# Fitting a nanobody to a tick sulfur carrier protein

The surface this nanobody covers is part helix, part strand and part loop, with nonpolar side chains set among polar and charged ones. It belongs to the molybdopterin synthase sulfur carrier subunit from hard ticks (Ixodidae).

Target sequence: MPGWLSVRLLLFANARELAGTSEASLIVPAVLRDVDELKQIIFAAHPKLATLEHSAVIAVNESYIEPGVEVTLRQGDEVAFIPAISGG

Starting nanobody: QVQLVETGGGLVQAGGSLRLSCVASGGTFIPLGMGWFRQAPGKERDFVAGINWDEGSAYYQDSVKGRFTISRDNAKNTVYLQMNSLKPEDTAVYYCKAYPVPVDDPYRFRVVWGRGTLVTVSS

Modelled complex:
């Protein structure tokens, strides 16, 4: 897709089990309105991860992405999908 | 604007089958994937089945695996959900979800949901 780039998706904890891999290539736009759009692209590629939508956090190059903040990505960035462990 | 229309819902007895269709129309886009979610009364919308558009791989919630089959027709921009061996707990509104990328604005990703189609499974 023109204007899209490749990032390295890292999958942790039960996200790894649901996706069947610990890492994958992910094609993303360079700019996203917020972290929730990035999650939706991840779910398009790995649909079972949608069950973790409300509990997972995203880090790009080891920096957590705040909700509501525009996300800028570069070729080869590392995108970590980190499920929270729920106590209840 | 991309729109999704689900069809094929209805009332069916337990053990029966239904086939849902979801047609995507409006605008020019490249889908990343499409899938089905369902919402039973008083519950949150849950994943049912999805298809990765590039690989064509199908994914299923454990509770429907072996009973439901997702498939696609690229020429018609349509995804199907074949539901066999239906149970009363499958009763829900079924929603189609798409991940289109608009060709005229590839930097603007947007999730689209259909309006839903009701499936009722009686005992």
């Amino acid at each position: 897709m023109p204007g899209w780039l490749s990032v390295r998706l890292l999958l942790f904890a039960n996200a790894r089990e649901l996706a069947g891999t610990s890492e994958a290539s992910l094609i993303v736009p360079a700019v996203l309105r917020d972290v929730d759009e990035l999650k939706q692209i991840i779910f398009a590629a790995h649909p079972k991860l949608a069950t973790l939508e409300h509990s997972a956090v995203i880090a790009v190059n080891e920096s957590y992405i705040e909700p509501g903040v525009e996300v800028t990505l570069r070729q080869g960035d590392e995108v970590a999908f980190i499920p929270a462990i729920s106590g209840g | 604007q991309v729109q999704l229309v689900e069809t094929g819902g209805g009332l069916v007895q337990a053990g029966g089958s239904l086939r849902l269709s979801c047609v995507a129309s409006g605008g020019t886009f490249i889908p990343l994937g499409m899938g089905w979610f369902r919402q039973a009364p008083g519950k949150e919308r849950d994943f049912v089945a999805g298809i990765n558009w590039d690989e064509g791989s199908a994914y299923y919630q454990d509770s429907v695996k072996g009973r439901f089959t997702i498939s696609r027709d690229n020429a018609k921009n349509t995804v199907y959900l074949q539901m066999n061996s239906l149970k009363p707990e499958d009763t829900a509104v079924y929603y189609c979800k798409a991940y289109p990328v608009p060709v005229d604005d590839p930097y603007r990703f947007r999730v689209v949901w259909g309006r839903g189609t009701l499936v009722t499974v009686s005992s």

All structures and binding outcomes here come from computer prediction, and none has been measured. Residues are numbered sequentially along each chain, without an antibody numbering scheme. Each variant is built on the current lead, the best design so far, and compared with it.

## CDR3 and the surface around Gln40

Is the K97Y, F109L, R110N variant predicted to strengthen or weaken binding?

Result: Predicted to weaken it. In the starting design's CDR3, Lys97 hydrogen-bonds to target Gln40, and Arg110 sits near the similarly charged target Arg33. Phe109 packs on target Gln40 and Ile41 and makes a backbone hydrogen bond to Arg33. The variant has no reliable pose, and no single change can be blamed.

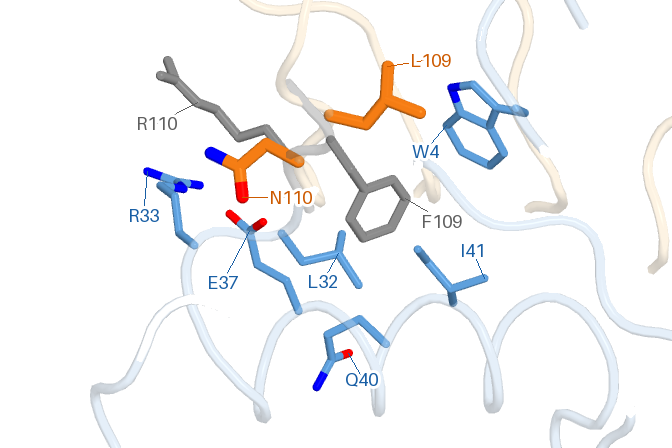
F109L and R110N overlaid on the lead's pose near target Arg33, Gln40 and Ile41, with old side chains gray, new ones orange and target residues blue. The close-ups each come from a single predicted structure, whose polar contacts are dashed; the text follows the consensus of the predictions, so the two can differ.

By the best estimate, does R110V alone strengthen, weaken or preserve binding?

Result: It weakens binding, by this estimate. Valine removes a positive charge near target Arg33, which ought to ease repulsion, yet the binder's placement becomes uncertain. The contacts do not explain why.

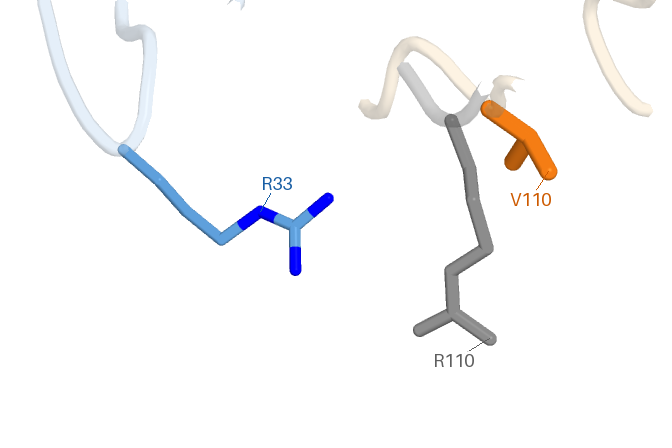
R110V beside target Arg33.

Is the W53L, Y99F, V111I variant predicted to be a stronger or weaker binder than the current lead?

Result: Weaker. Trp53 in CDR2 has no consistent target contact, while in CDR3 Tyr99 lies against target Gln40, Phe43 and Ala44, and Val111 against Gln40. Losing a hydroxyl at 99 or adding bulk at 111 could disturb that fit, but no dependable pose emerges and the effects cannot be separated.

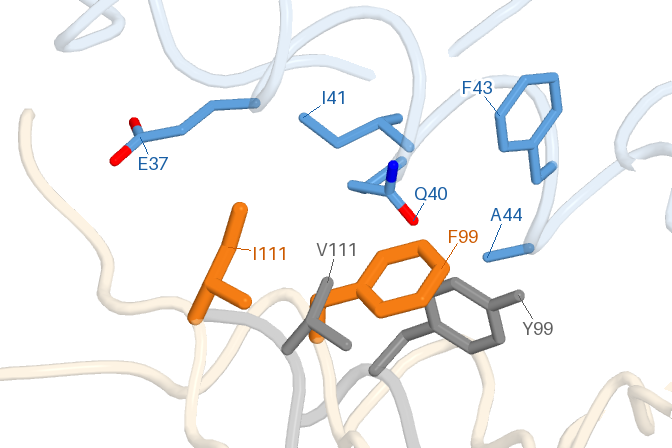
Y99F and V111I near target Gln40, Phe43 and Ala44.

What impact does V111S have on predicted binding strength?

Result: It decreases. Val111 rests against target Gln40, and with serine the complex is no longer clearly defined. Even a polar side chain like glutamine offers carbons to pack against, and the small, polar serine probably covers them less well.

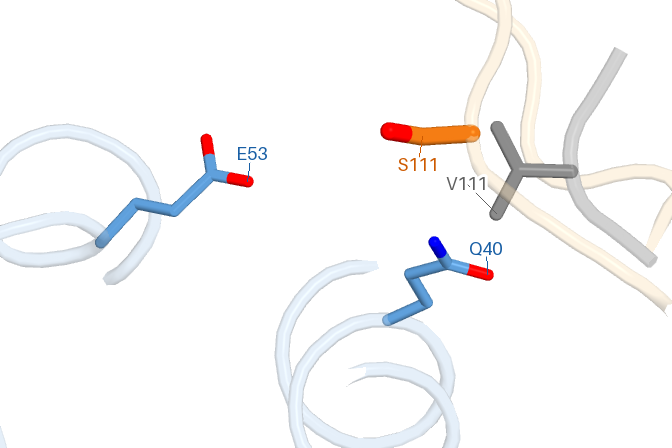
V111S with target Gln40 and Glu53.

Is the L32F, V101F, V111T variant predicted to strengthen or weaken binding?

Result: Predicted to weaken it. Leu32 in CDR1 contacts target Trp4 and Ile41, Val101 in CDR3 contacts target Met1 and Trp4, and Val111 meets Gln40. The variant finds no convincing pose. Two new rings may crowd Trp4, though the polar threonine could also contribute.

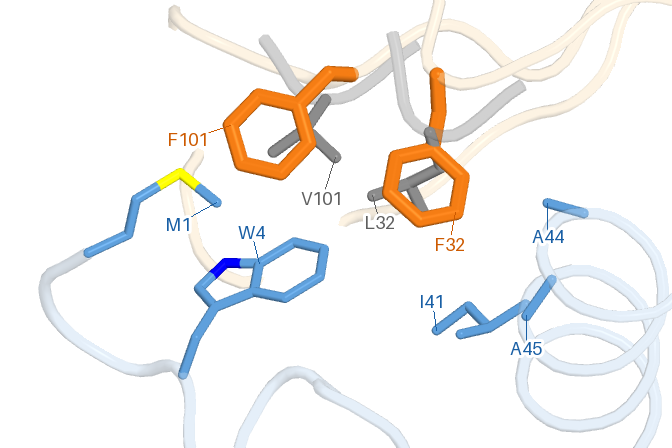
L32F and V101F near target Met1, Trp4 and Ile41.

Is Y107I estimated to strengthen, weaken or preserve binding?

Result: It weakens binding, by this estimate. Tyr107 in CDR3 lies on target Gly3, and with isoleucine the pose is uncertain. Glycine leaves its backbone exposed, which may suit a flat ring better than a branched side chain.

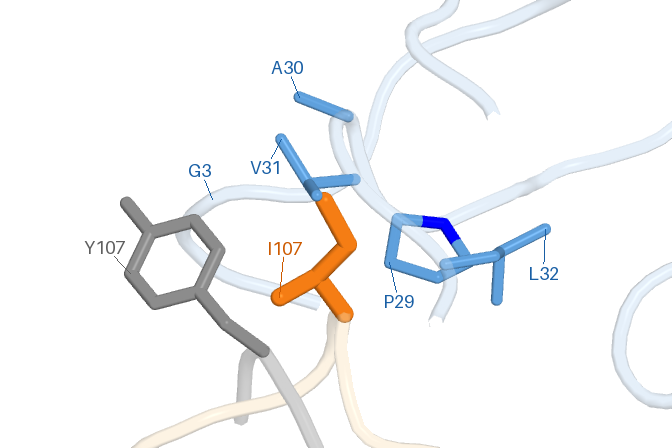
Y107I overlaid on the lead's pose near target Gly3 and Pro29.

## CDR2 and the Arg33 edge

Is the D54R variant predicted to bind more strongly or more weakly than the current lead?

Result: More strongly, and it becomes the current lead. Asp54 in CDR2 has no steady partner, whereas arginine reaches target Ile27, plausibly packing with the carbons of its long side chain. Binder Arg110 also gains packing against target Arg33. The gain comes despite the loss of binder Pro106's backbone hydrogen bond to target Trp4 and Tyr107's contact with target Gly3.

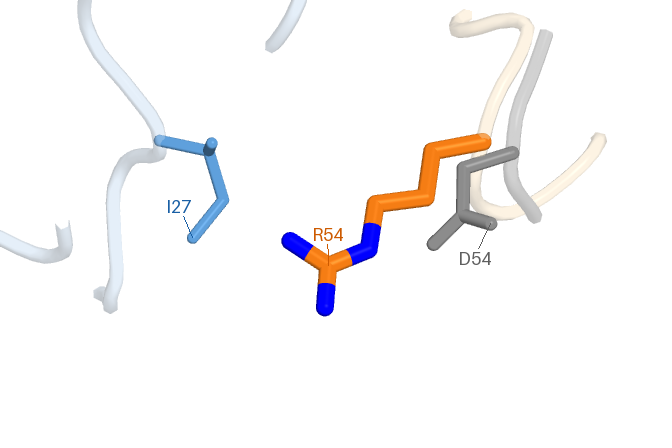
D54R beside target Ile27.

How do G50Y, I51L and F109H together affect predicted binding strength?

Result: It falls sharply, leaving no trustworthy pose. In CDR2, Gly50 only grazes target Pro47, and Ile51 brushes Ala44 and Pro47. Tyrosine may not fit in a glycine's space, and histidine is a more polar partner than Phe109 for target Gln40 and Ile41. Any of the changes could be responsible.

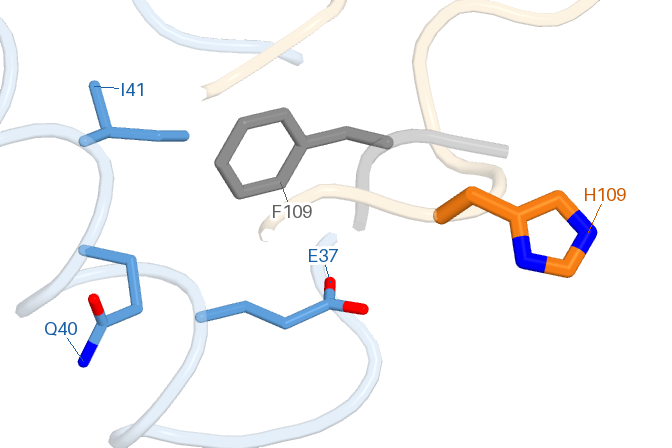
F109H overlaid on the lead's pose near target Glu37, Gln40 and Ile41.

With Arg54 in place, is R110V predicted to strengthen or weaken binding?

Result: Neither; predicted binding stays about the same, and the change is not kept. Valine gives up both the packing and the charge repulsion with target Arg33. Binder Pro106 and Tyr107 recover their contacts with target Trp4 and Gly3, while Leu32 loses target Ile41 and Phe109 loses its hydrogen bond to Arg33. These shifts may cancel. The same change hurt the starting design, so its effect appears to depend on context.

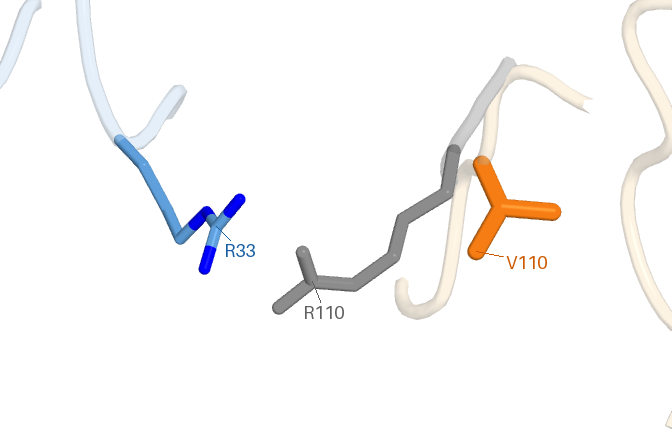
R110V in the Arg54 design, beside target Arg33.

## Trp4 and the helical face

Does L32Q strengthen, weaken or preserve binding, as far as the prediction can tell?

Result: It weakens binding greatly, by this estimate. Binder Leu32 nestles against target Trp4 and Ile41, while the glutamine variant cannot be placed with confidence. An amide probably pays a price for shedding water among these nonpolar neighbors.

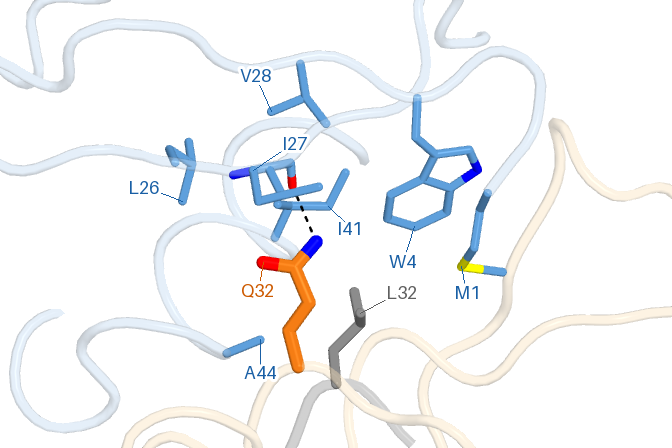
L32Q near target Trp4, Ile27 and Ile41.

Is the N52W variant a stronger or weaker binder than the current lead in the prediction?

Result: Much weaker. Asn52 in CDR2 packs on target Ala45 and hydrogen-bonds to its backbone. Tryptophan yields no settled pose, and is likely too large to reproduce such a close polar contact.

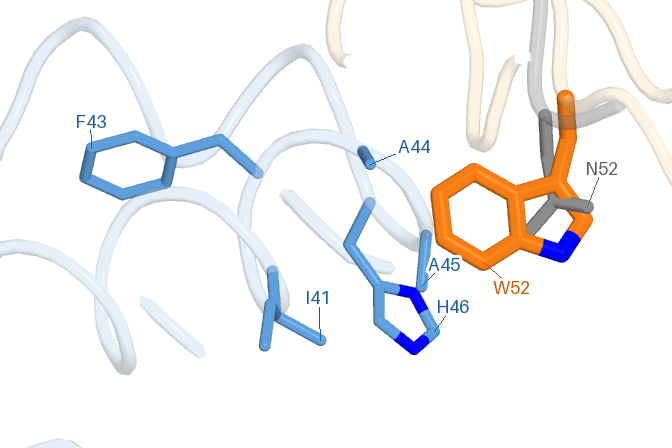
N52W overlaid on the lead's pose near target Ala44, Ala45 and His46.

What is the combined impact of I30M, G33V and Y99I on predicted binding strength?

Result: It drops steeply. In CDR1, Ile30 contacts target Met1 and Gly33 just reaches target Ala44, while CDR3's Tyr99 spans Gln40, Phe43 and Ala44. No clear arrangement remains. Losing the broad ring or adding bulk at the glycine could each matter, but neither is tested alone.

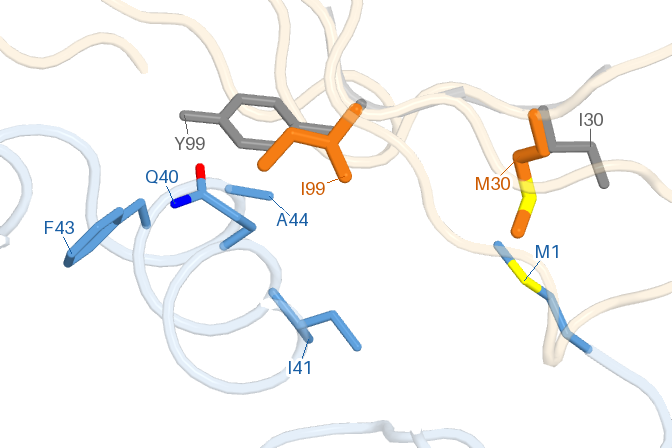
Y99I and I30M overlaid on the lead's pose near target Met1, Gln40, Phe43 and Ala44.

Is the Y59V variant predicted to strengthen or weaken binding?

Result: Predicted to weaken it. Tyr59 in CDR2 lies against target Pro47 and Lys48, and with valine the pose is in doubt. Aromatic rings pack well on proline and on lysine's carbon chain, and valine is probably too short to cover both.

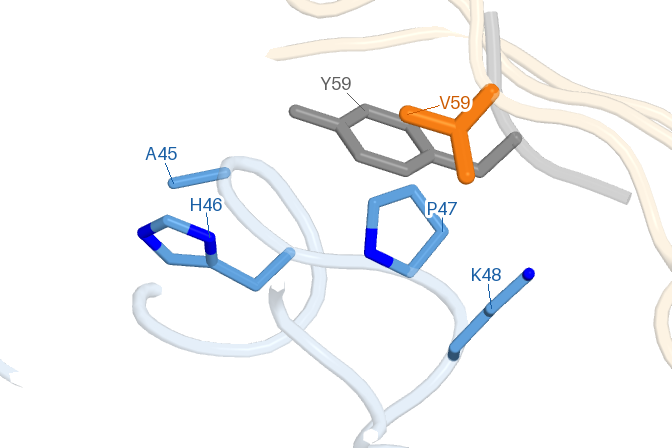
Y59V beside target Pro47 and Lys48.

By the best estimate, does P106G strengthen, weaken or preserve binding?

Result: It weakens binding greatly, by this estimate, and no firm pose is found. Pro106 makes only glancing contact with target Trp4 in the current lead, so lost packing explains little. Proline restricts the backbone, and flexible glycine may let this part of CDR3 lose its shape.

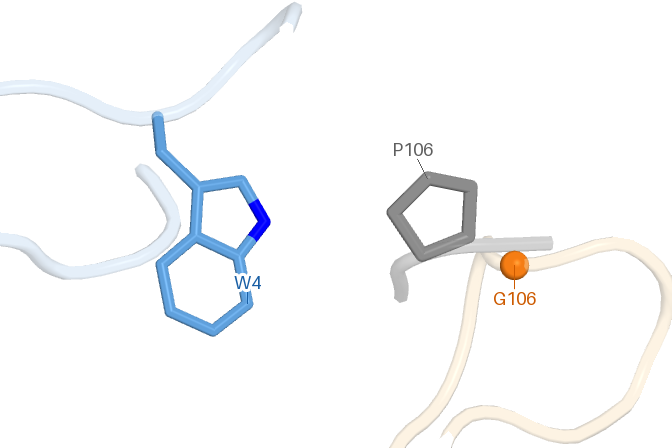
P106G overlaid on the lead's pose beside target Trp4.

Is the L32I variant expected to be a stronger or weaker binder than the current lead?

Result: Much weaker. Leucine's fit against target Trp4 and Ile41 gives way to an unresolved pose. Isoleucine is equally large and nonpolar but branches nearer the backbone. Together with the glutamine result, this suggests that the position needs leucine's shape as well as its nonpolar character.

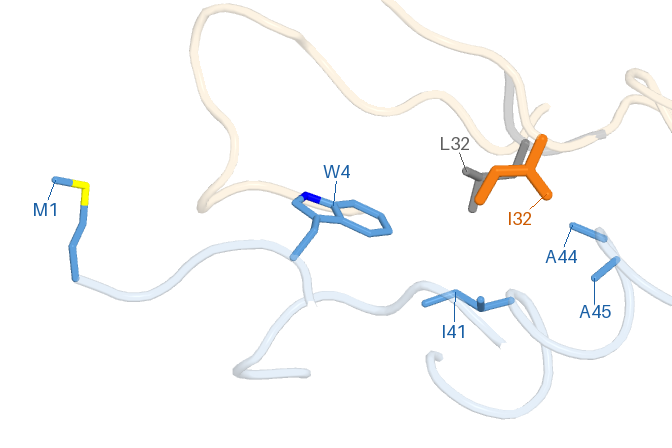
L32I near target Trp4, Ile41 and Ala44.

## The middle of CDR3

What impact does P100L have on predicted binding strength?

Result: It increases greatly, and this variant becomes the current lead. Neither proline nor leucine here makes steady contact with the target. Elsewhere, binder Pro106 gains packing on target Pro2 and regains its backbone hydrogen bond to Trp4, and Tyr107 returns to target Gly3. Binder Leu32 loses target Ile41, while target Arg33 loses both its hydrogen bond with Phe109 and its repulsion with Arg110.

Removing the proline may let CDR3 settle against the target's N-terminus. R110V caused similar shifts with no gain, however, so the contacts explain this result only partly.

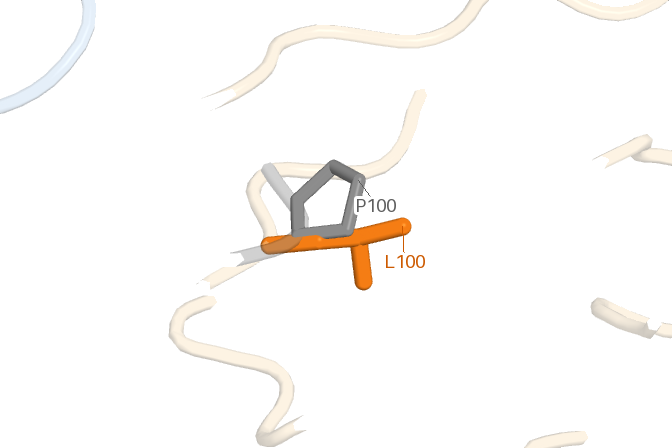
P100L, with no target residue close enough to be drawn.

Is the V103L, D104E, R110V variant predicted to strengthen or weaken binding?

Result: Predicted to strengthen it, and all three changes are kept. None of these CDR3 positions has a steady target contact before or after, but binder Phe109 gains packing on target Pro29. A small adjustment of the loop is a plausible cause, though no single change can take the credit.

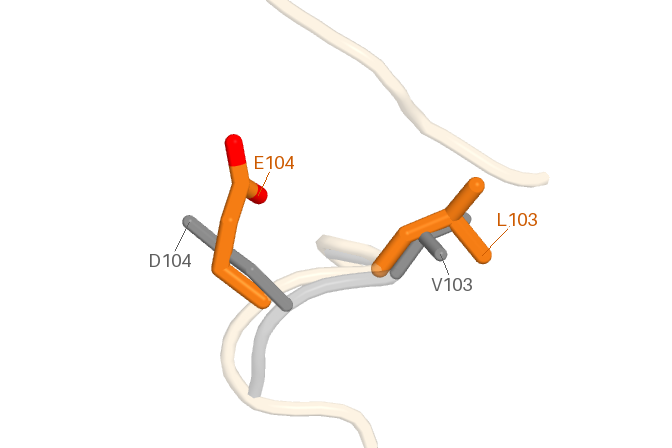
V103L and D104E, with no target residue close enough to be drawn.

## The whole interface

The best design overall carries D54R, P100L, V103L, D104E and R110V. It has a confidently modelled interface and is predicted to bind far better than the starting nanobody.

Final sequence: QVQLVETGGGLVQAGGSLRLSCVASGGTFIPLGMGWFRQAPGKERDFVAGINWREGSAYYQDSVKGRFTISRDNAKNTVYLQMNSLKPEDTAVYYCKAYLVPLEDPYRFVVVWGRGTLVTVSS

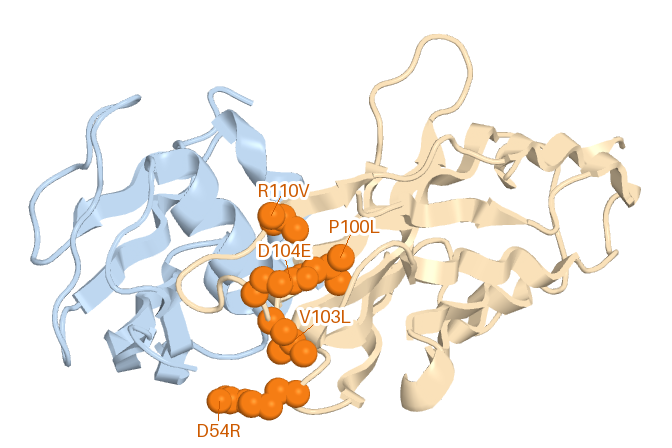
The final complex, with the target pale blue, the binder pale orange and side chains that differ from the start shown as orange spheres.

What does this target want? Around its Trp4, the predictions favor nonpolar partners: leucine at binder position 32, Val101, and Phe109, which also reaches target Pro29, Glu37, Gln40 and Ile41. Binder Pro106 and Tyr107 cover the target's N-terminal residues with a rigid backbone and a flat ring.

On the helical face, the favored design surrounds target Gln40 with Lys97's hydrogen bond and packing from Tyr99 and Val111, and a compact, polar Asn52 meets the backbone of target Ala45. Binder Tyr59 and framework Phe47 cover target Pro47 and Lys48, and framework Phe37 meets target Ala50. Binder Asp62 forms a salt bridge with Lys48, although the framework contacts are never varied.

The predictions also favor arginine at binder position 54 and leucine at 100, though neither holds a steady target contact in the final design. They argue against glutamine or isoleucine at 32, tryptophan at 52, serine at 111, glycine at 106, and trading the rings at 59 or 107 for branched side chains. The modelled gains come from leaving the main contact residues intact and changing the loop positions around them.